The target is a putative pre-16S rRNA nuclease from the Parcubacteria group.

Target sequence: MAALKQNYLGVDWGEKRIGLALGFAETKMALPFKTVSSLGELLAVIKAEEIEVIVLGNPQKLSGERSDNRKWLLFYSALKEKVSLPLYLQDERLSSKAVDALIGSKKDKVGRDEMAAAFILQAFFDSE

Starting antibody Fv, numbered sequentially along each chain: VH: DVQLQESGPSLVKPSQTLSLTCSVTGDFIDYSVWSWIRKFPGNRLEYMGYVSGSGYTYYNPSLKSRISITRDTSKNQYYLDLNSVTTEDTATYYCANYNLIYWGQGTLVTVSA VL: DIVLTQSPATLSVTPGNSVSLSCRASQSVSFELHWYQQKSHESPRLLIKAASILNSGIPSRFSGSGSGTDFTLSINSVETEDFGMYFCQQDRRFPPTFGGGTKLEIK

In silico complex, binder last:
């Protein structure tokens, strides 16, 4: 009998790009994975990678009423409706600064979204 | 259109194990996390725990080692076992998906000598 | 566990009037607060998700507001089918928890 494994997905949402990271409860290590461009593509990844827990970066203040906060909230709501999985919020404000400080260069922009997602998921694991 | 239905005995004696089945139609249980919730007399709701499609479980600490939730993907069913019941376990038991959008109709289980 | 305190416990209203129901969390749940309606002999029905998002198929007379620790469910022009129990629920931290409920009854 194979050992039970709980796959985690870290998510750094943006309107045009969604960065993803993979992790496992046993190792508590987050790895950059890929970038997708829509909720539909994200749902396909969730199914294909057999994700059982989602960690979503929360980029805004809790009391935000701005329209970009609304778009994130609508994404959160749509994701929650479409997947029946634990969905945790992680304050990515600090994680975003850590990614910017680490990468620093526009040359590495392709991996930026995946790395931000990895920092989000790793912060979640470290806070447990 | 996901539908859930609880089944099992409506009367259980103290010290026995309460065992319930949730039958799911309209979706495969393999790809979601599935929950048991109970509602006590007096309208207090308690989330009991879940099982994932891979069989991973997570339980409310209030139930400690008394609870077991399992699943059978070939039957598209998942199960609740609650050991060593007392009259305080009398409640209406619901199965539901994790995000608590789809609920079964609920089944009243009375624990009485 | 995060404790959700609902008030009032009972709210009597004449159909056509508007009401607000309160839910207070013992610690911040961010936006992860949801509202359910439960009528006698029925299972809970999701009304509002993420504090303020109306669930599909729910009449627009229902609305929700708040974040952090203080949340409100509002019903504009209560209709006779709205009477029943209302629960708030959080899933910010495991285990998910529910408030004690507000009974909405005809005056």
């Amino acid at each position: 009998m194979a050992a039970l494994k709980q796959n985690y997905l870290g998510v750094d949402w943006g309107e045009k790009r969604i960065g993803l990271a993979l992790g496992f409860a046993e190792t508590k290590m987050a790895l950059p994975f890929k970038t997708v461009s829509s909720l539909g593509e994200l749902l396909a990844v969730i199914k294909a990678e057999e994700i059982e827990v989602i960690v979503l970066g929360n980029p805004q203040k809790l009391s935000g009423e701005r329209s970009d906060n609304r778009k994130w909230l609508l994404f959160y709501s749509a994701l929650k409706e479409k997947v029946s999985l634990p969905l945790y919020l992680q304050d990515e404000r600090l994680s975003s600064k850590a990614v910017d400080a680490l990468i620093g260069s526009k040359k590495d922009k392709v991996g930026r979204d995946e790395m931000a997602a990895a920092f989000i998921l790793q912060a979640f694991f470290d806070s447990e | 259109d996901v539908q859930l239905q609880e089944s099992g005995p409506s009367l259980v004696k103290p010290s026995q194990t309460l065992s319930l089945t949730c039958s799911v139609t309209g979706d495969f249980i393999d790809y979601s996390v599935w929950s048991w919730i109970r509602k006590f007399p007096g309208n207090r709701l308690e989330y009991m725990g879940y099982v994932s499609g891979s069989g991973y479980t997570y339980y409310n600490p209030s139930l400690k080692s008394r609870i077991s939730i399992t699943r059978d993907t070939s039957k598209n069913q998942y199960y609740l076992d609650l050991n060593s019941v007392t009259t305080e376990d009398t409640a209406t038991y619901y199965c539901a998906n994790y995000n608590l959008i789809y609920w079964g109709q609920g089944t009243l289980v009375t624990v009485s000598a | 566990d995060i404790v959700l305190t609902q008030s009032p416990a009972t709210l009597s209203v004449t159909p056509g009037n508007s009401v607000s129901l309160s839910c207070r969390a013992s610690q911040s749940v961010s936006f992860e607060l949801h509202w359910y309606q439960q009528k006698s002999h029925e299972s809970p029905r999701l009304l509002i998700k993420a504090a303020s998002i109306l669930n599909s198929g729910i009449p627009s007379r229902f609305s929700g507001s708040g974040s952090g620790t203080d949340f409100t469910l509002s019903i504009n022009s209560v209709e006779t089918e709205d009477f029943g129990m209302y629960f708030c629920q959080q899933d910010r931290r495991f285990p998910p928890t529910f408030g004690g409920g507000t009974k909405l009854e005809i005056k």

All structures and outcomes here are computed predictions, untested by experiment.

## Trial 1: light 32 and 94

What happens with light E32R and light F94L?

Predicted binding is far weaker, so the start remains the working design. Light E32 rested against target L89, while light F94 grazed target Y88. The variant cannot be placed reliably. A long, positive arginine may fit poorly here, but neither swap is tested alone.

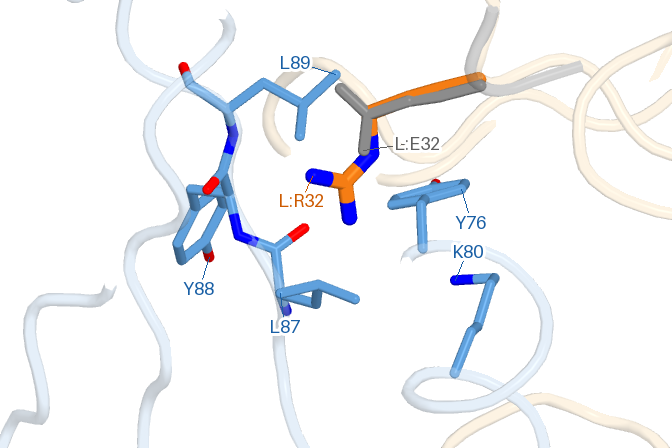
Light E32R overlaid on the earlier pose, with the old side chain gray, the new one orange, and target Y76, K80 and L89 blue. Only one of the repeated predictions is pictured each time, with dashes for its possible hydrogen bonds; a bond that most other predictions lack is treated as absent in the text.

## Trial 2: light 31 and 92

How do light F31K and light R92L fare?

The pair underperforms badly in silico and is dropped. Light F31 lay against target L62 and L73, whereas light R92 only brushed target Y88 and L89. No trustworthy pose emerges, plausibly because a charged lysine is a poor substitute for an aromatic ring among leucines.

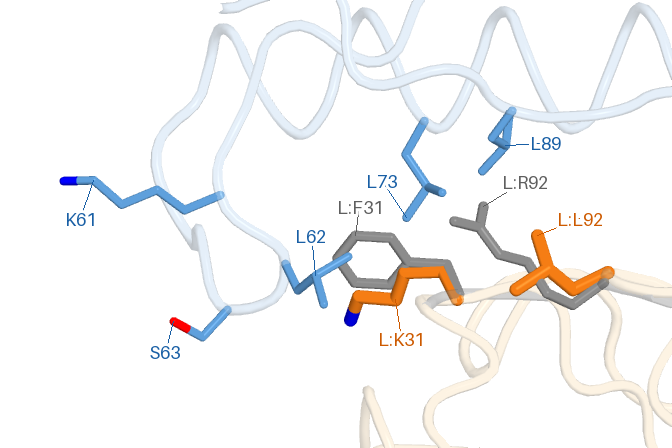
Light F31K and R92L overlaid on the earlier pose, with target L62, L73 and L89.

## Trial 3: heavy 53 and light 52

What follows from heavy G53P and light S52D?

Predicted binding is stronger, and both swaps enter the working design. Light S52 hardly reached target L73, but aspartate forms salt bridges with target R66 and R70, the likeliest source of the gain. Heavy P53, like the glycine, only grazes target E52, though it may stiffen its loop. Elsewhere, heavy D30 gains a salt bridge to target K47.

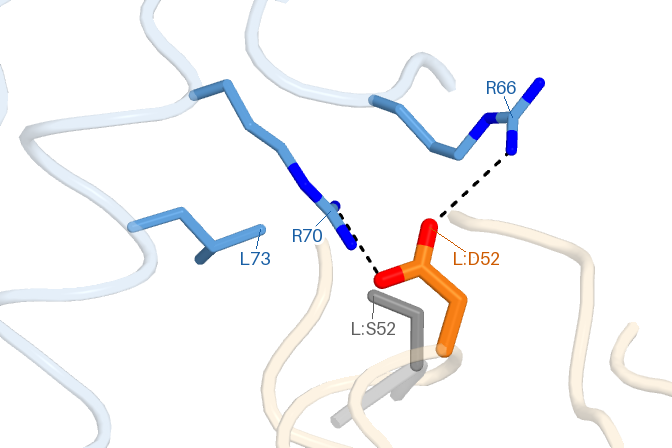
Light S52D with target R66, R70 and L73.

## Trial 4: heavy 29 and 98

What do heavy I29F and Y98R do?

Predicted binding is about the same, and neither is kept. Heavy 29 loses its hold on target K82 and V83. Heavy R98 preserves the tyrosine's backbone hydrogen bond to target S84 and contact with L85 and P86, suggesting that a ring is not essential there.

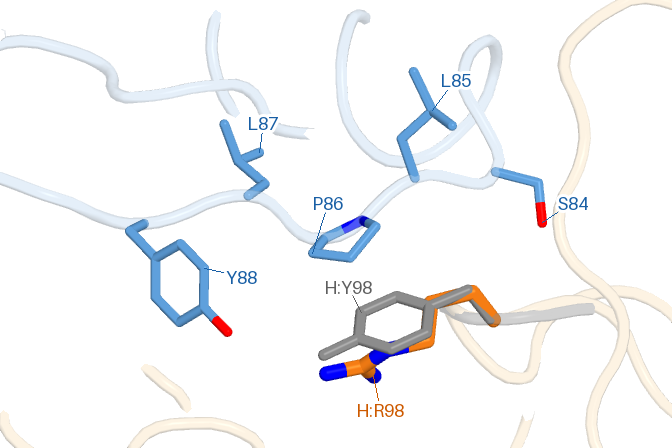
Heavy Y98R with target S84, L85 and P86.

## Trial 5: heavy 29 and 56

Where do heavy I29V and Y56S lead?

The variant underperforms in silico and is set aside. Heavy Y56 hydrogen-bonded to the backbone of target L4 and lay against L4 and Q6; the short serine scarcely reaches L4. Heavy V29 loses target K82 and V83, but that loss had no net cost in trial 4, so suspicion falls on the serine.

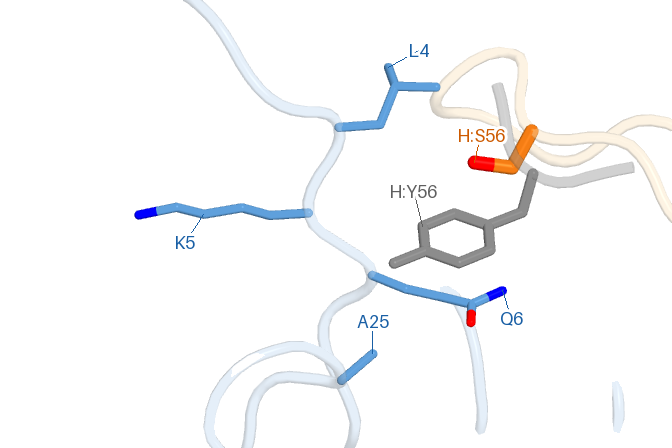
Heavy Y56S with target L4 and Q6.

## Trial 6: heavy 99 and light 32

How does the design respond to heavy N99H and light E32Q?

The result outperforms the working design in silico and replaces it. Heavy N99 hydrogen-bonded to the backbone of target K80 and V83; histidine bonds to that of V83 and L85 while still leaning on K80. Light Q32 trades contact with target L89 for a hydrogen bond to Y76, and light H34 gains one to target K80. Better-placed polar groups may explain the gain, with either swap contributing.

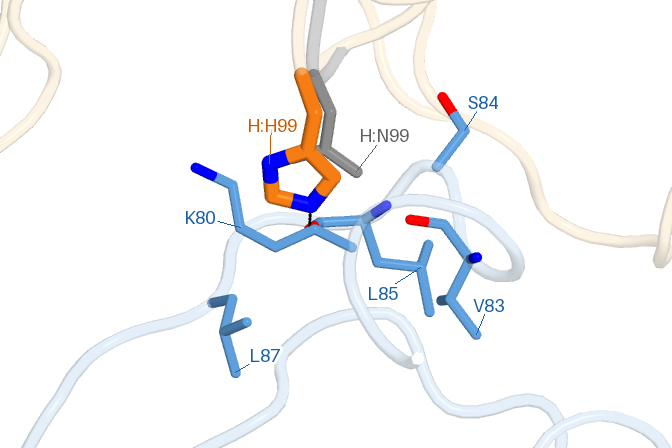
Heavy N99H with target K80, V83 and L85.

## Trial 7: heavy 31 and 53

What comes of heavy Y31F and P53K?

Predicted binding weakens, so both are discarded. Without its hydroxyl, heavy 31 loses a hydrogen bond to target E50. Heavy K53 bonds to the backbone of target I51 and meets E52 and L85, but heavy S52 loses its hydrogen bond to target E52. The new contacts apparently do not repay those losses.

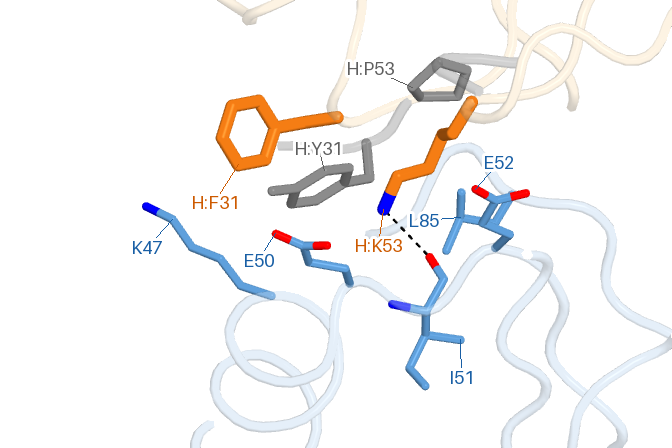
Heavy P53K and Y31F with target E50, I51, E52 and L85.

## Trial 8: heavy 30 and 33

What is the effect of heavy D30S and V33T?

The variant ties in silico, and the working design stands. Heavy D30 was by now only brushing target K47, so serine gives up little. Heavy T33 loses valine's contact with target L85 but keeps P86 and the main-chain hydrogen bond with S84, which needs no particular side chain.

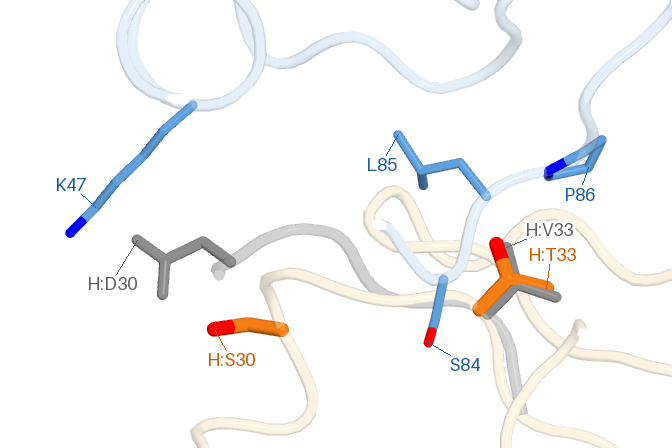
Heavy V33T and D30S with target K47, S84, L85 and P86.

## Trial 9: heavy 33 and light 53

What if heavy V33T comes with light I53Y?

This pairing underperforms in silico and is not kept. Heavy T33 again loses target L85. Light 53 shifts from target L73 and L74 to L74 and S77, and light H34 loses its hydrogen bond to target K80. Since threonine was tolerated in trial 8, the bulky tyrosine is the likelier cause, perhaps fitting the leucines less snugly than isoleucine.

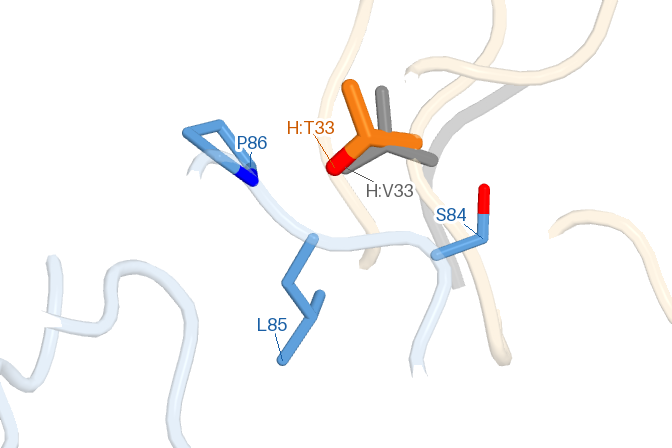
Heavy V33T with target S84, L85 and P86.

## Trial 10: heavy 33 and 56, light 92

How do heavy V33A, heavy Y56R and light R92K fare together?

Predicted binding strengthens, and all three join the working design. Heavy R56 keeps tyrosine's contact with target Q6 and hydrogen-bonds to the backbone of L4. Heavy A33 retains its main-chain bond with target S84 but releases L85 and P86, which heavy P53 and Y50 respectively take up. Light 92 has no lasting contact either way. Arginine's reach or repacking around alanine could be responsible.

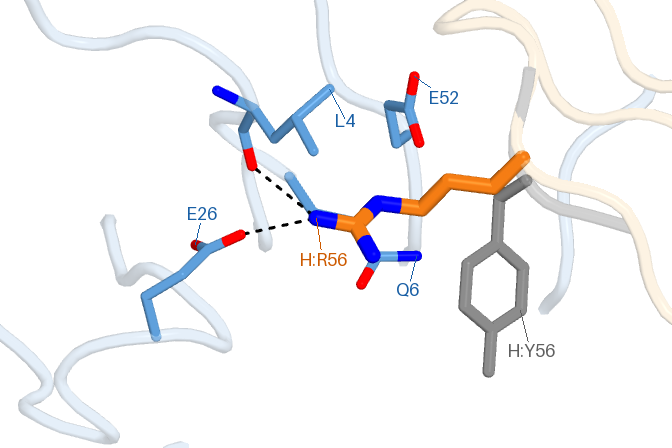
Heavy Y56R with target L4 and Q6.

## Trial 11: heavy 32 and light 30

What do heavy S32A and light S30E bring?

Little changes in silico, and neither is adopted. Heavy 32 goes from skimming target S84 and L85 to resting on S84. Light 30, previously unengaged, just reaches target N58. Both contacts seem too peripheral to matter.

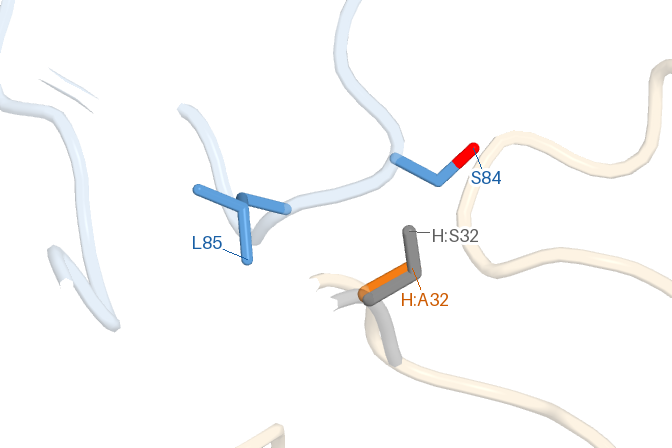
Heavy S32A with target S84 and L85.

## Trial 12: heavy 52 and light 30

What if light S30E accompanies heavy S52G instead?

Predicted binding holds level, leaving the working design unchanged. Glycine removes heavy 52's hydrogen bond to target E52, while light E30 gains one to target N58 and light Q32 regains one to target Y76. These changes may cancel.

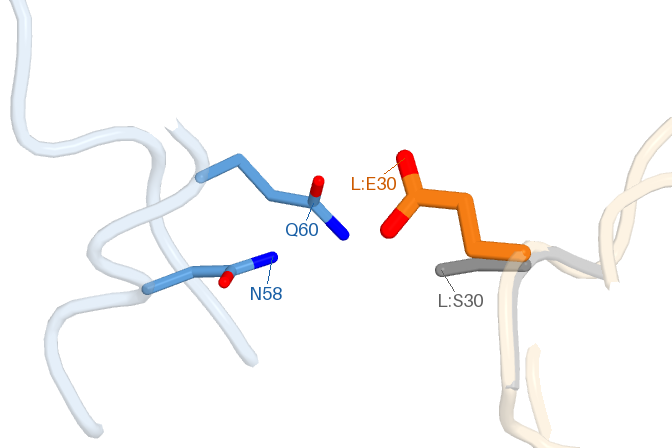
Light S30E with target N58 and Q60.

## Trial 13: heavy 32 and 56

What results from heavy S32D and R56F?

The variant roughly matches the working design in silico and is passed over. Heavy D32 settles against target S84. Heavy F56 gives up the hydrogen bond to target L4 but lies against L4 and Q6. Alongside tyrosine, arginine and serine, this suggests that size matters more than charge here.

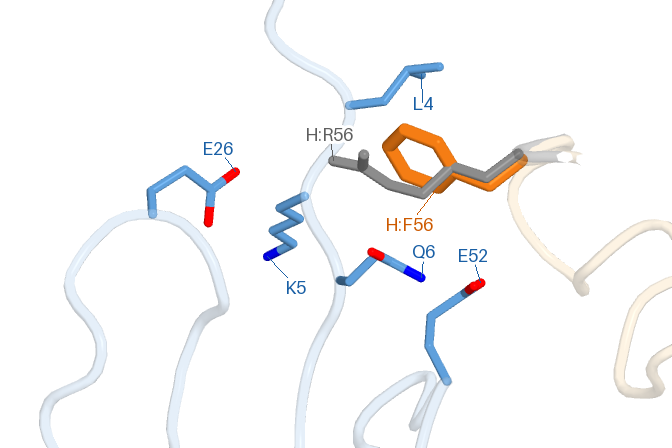
Heavy R56F with target L4 and Q6.

## Trial 14: heavy 102, light 31 and 32

How do heavy Y102H, light F31M and light Q32F perform?

They underperform in silico and are dropped. Light F31 covered target W72, L73, Y76 and L89, and methionine holds none of them steadily. Light 32, previously on target L89, adds W72 and Y76 but not L73, so the relocated ring appears an incomplete substitute. Heavy 102 loses only a faint contact with target E81.

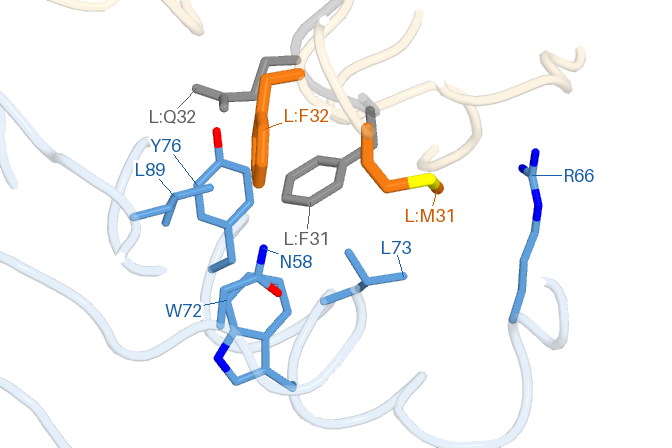
Light F31M and Q32F with target W72, L73, Y76 and L89.

## Trial 15: heavy 31 and light 94

What happens with heavy Y31D and light F94L?

Predicted binding is essentially unchanged, and neither is retained. Heavy 31 turns its contact with target K47 into a salt bridge, perhaps offset by heavy Y58 losing its hydrogen bond to target Q6. Light 94, previously unengaged, grazes target Y88. Tolerance of leucine here points to light E32R as the likelier problem in trial 1.

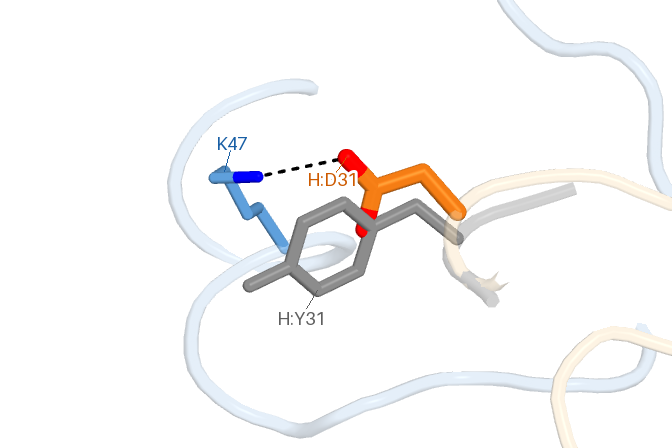
Heavy Y31D with target K47.

## The resulting design

The best design comes from trial 10, with far stronger predicted binding than the start. It carries heavy V33A, G53P, Y56R and N99H, and light E32Q, S52D and R92K.

Final sequence: VH: DVQLQESGPSLVKPSQTLSLTCSVTGDFIDYSAWSWIRKFPGNRLEYMGYVSPSGRTYYNPSLKSRISITRDTSKNQYYLDLNSVTTEDTATYYCANYHLIYWGQGTLVTVSA VL: DIVLTQSPATLSVTPGNSVSLSCRASQSVSFQLHWYQQKSHESPRLLIKAADILNSGIPSRFSGSGSGTDFTLSINSVETEDFGMYFCQQDKRFPPTFGGGTKLEIK

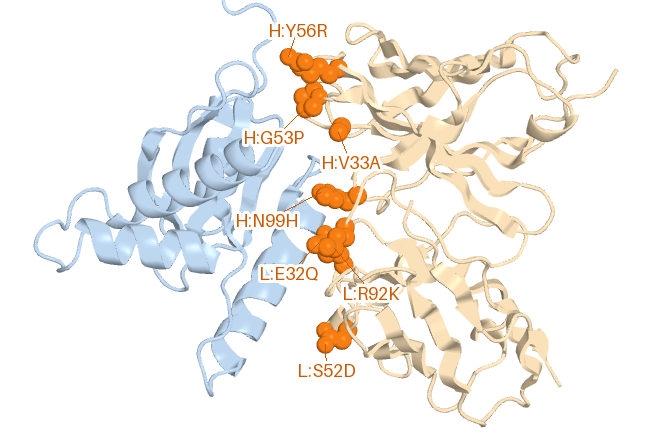
The final complex, with the target pale blue, the binder pale orange and side chains that differ from the start as orange spheres.

## What this target wants

Because swaps came in groups, individual preferences are inferences. Along the target's helix, the predictions favor an aromatic ring at light 31 and a compact hydrophobic residue at light 53, both meeting target L73. Complementary charges surround them: light D52 with target R70, light D91 with target K80, and light K49 with target E81. Neutral glutamine suits light 32.

At the target's V83 to P86 loop, they favor hydrogen bonds to the backbone, from histidine at heavy 99 and the main chain of a small heavy 33, with heavy Y50, P53 and Y98 covering target L85 and P86. Heavy S52 and S54 offer hydroxyls to target E52, and heavy 56 needs enough size to reach target L4 and Q6.

The predictions argue against lysine or methionine at light 31, arginine at light 32, tyrosine at light 53, serine at heavy 56, and heavy F31 combined with K53.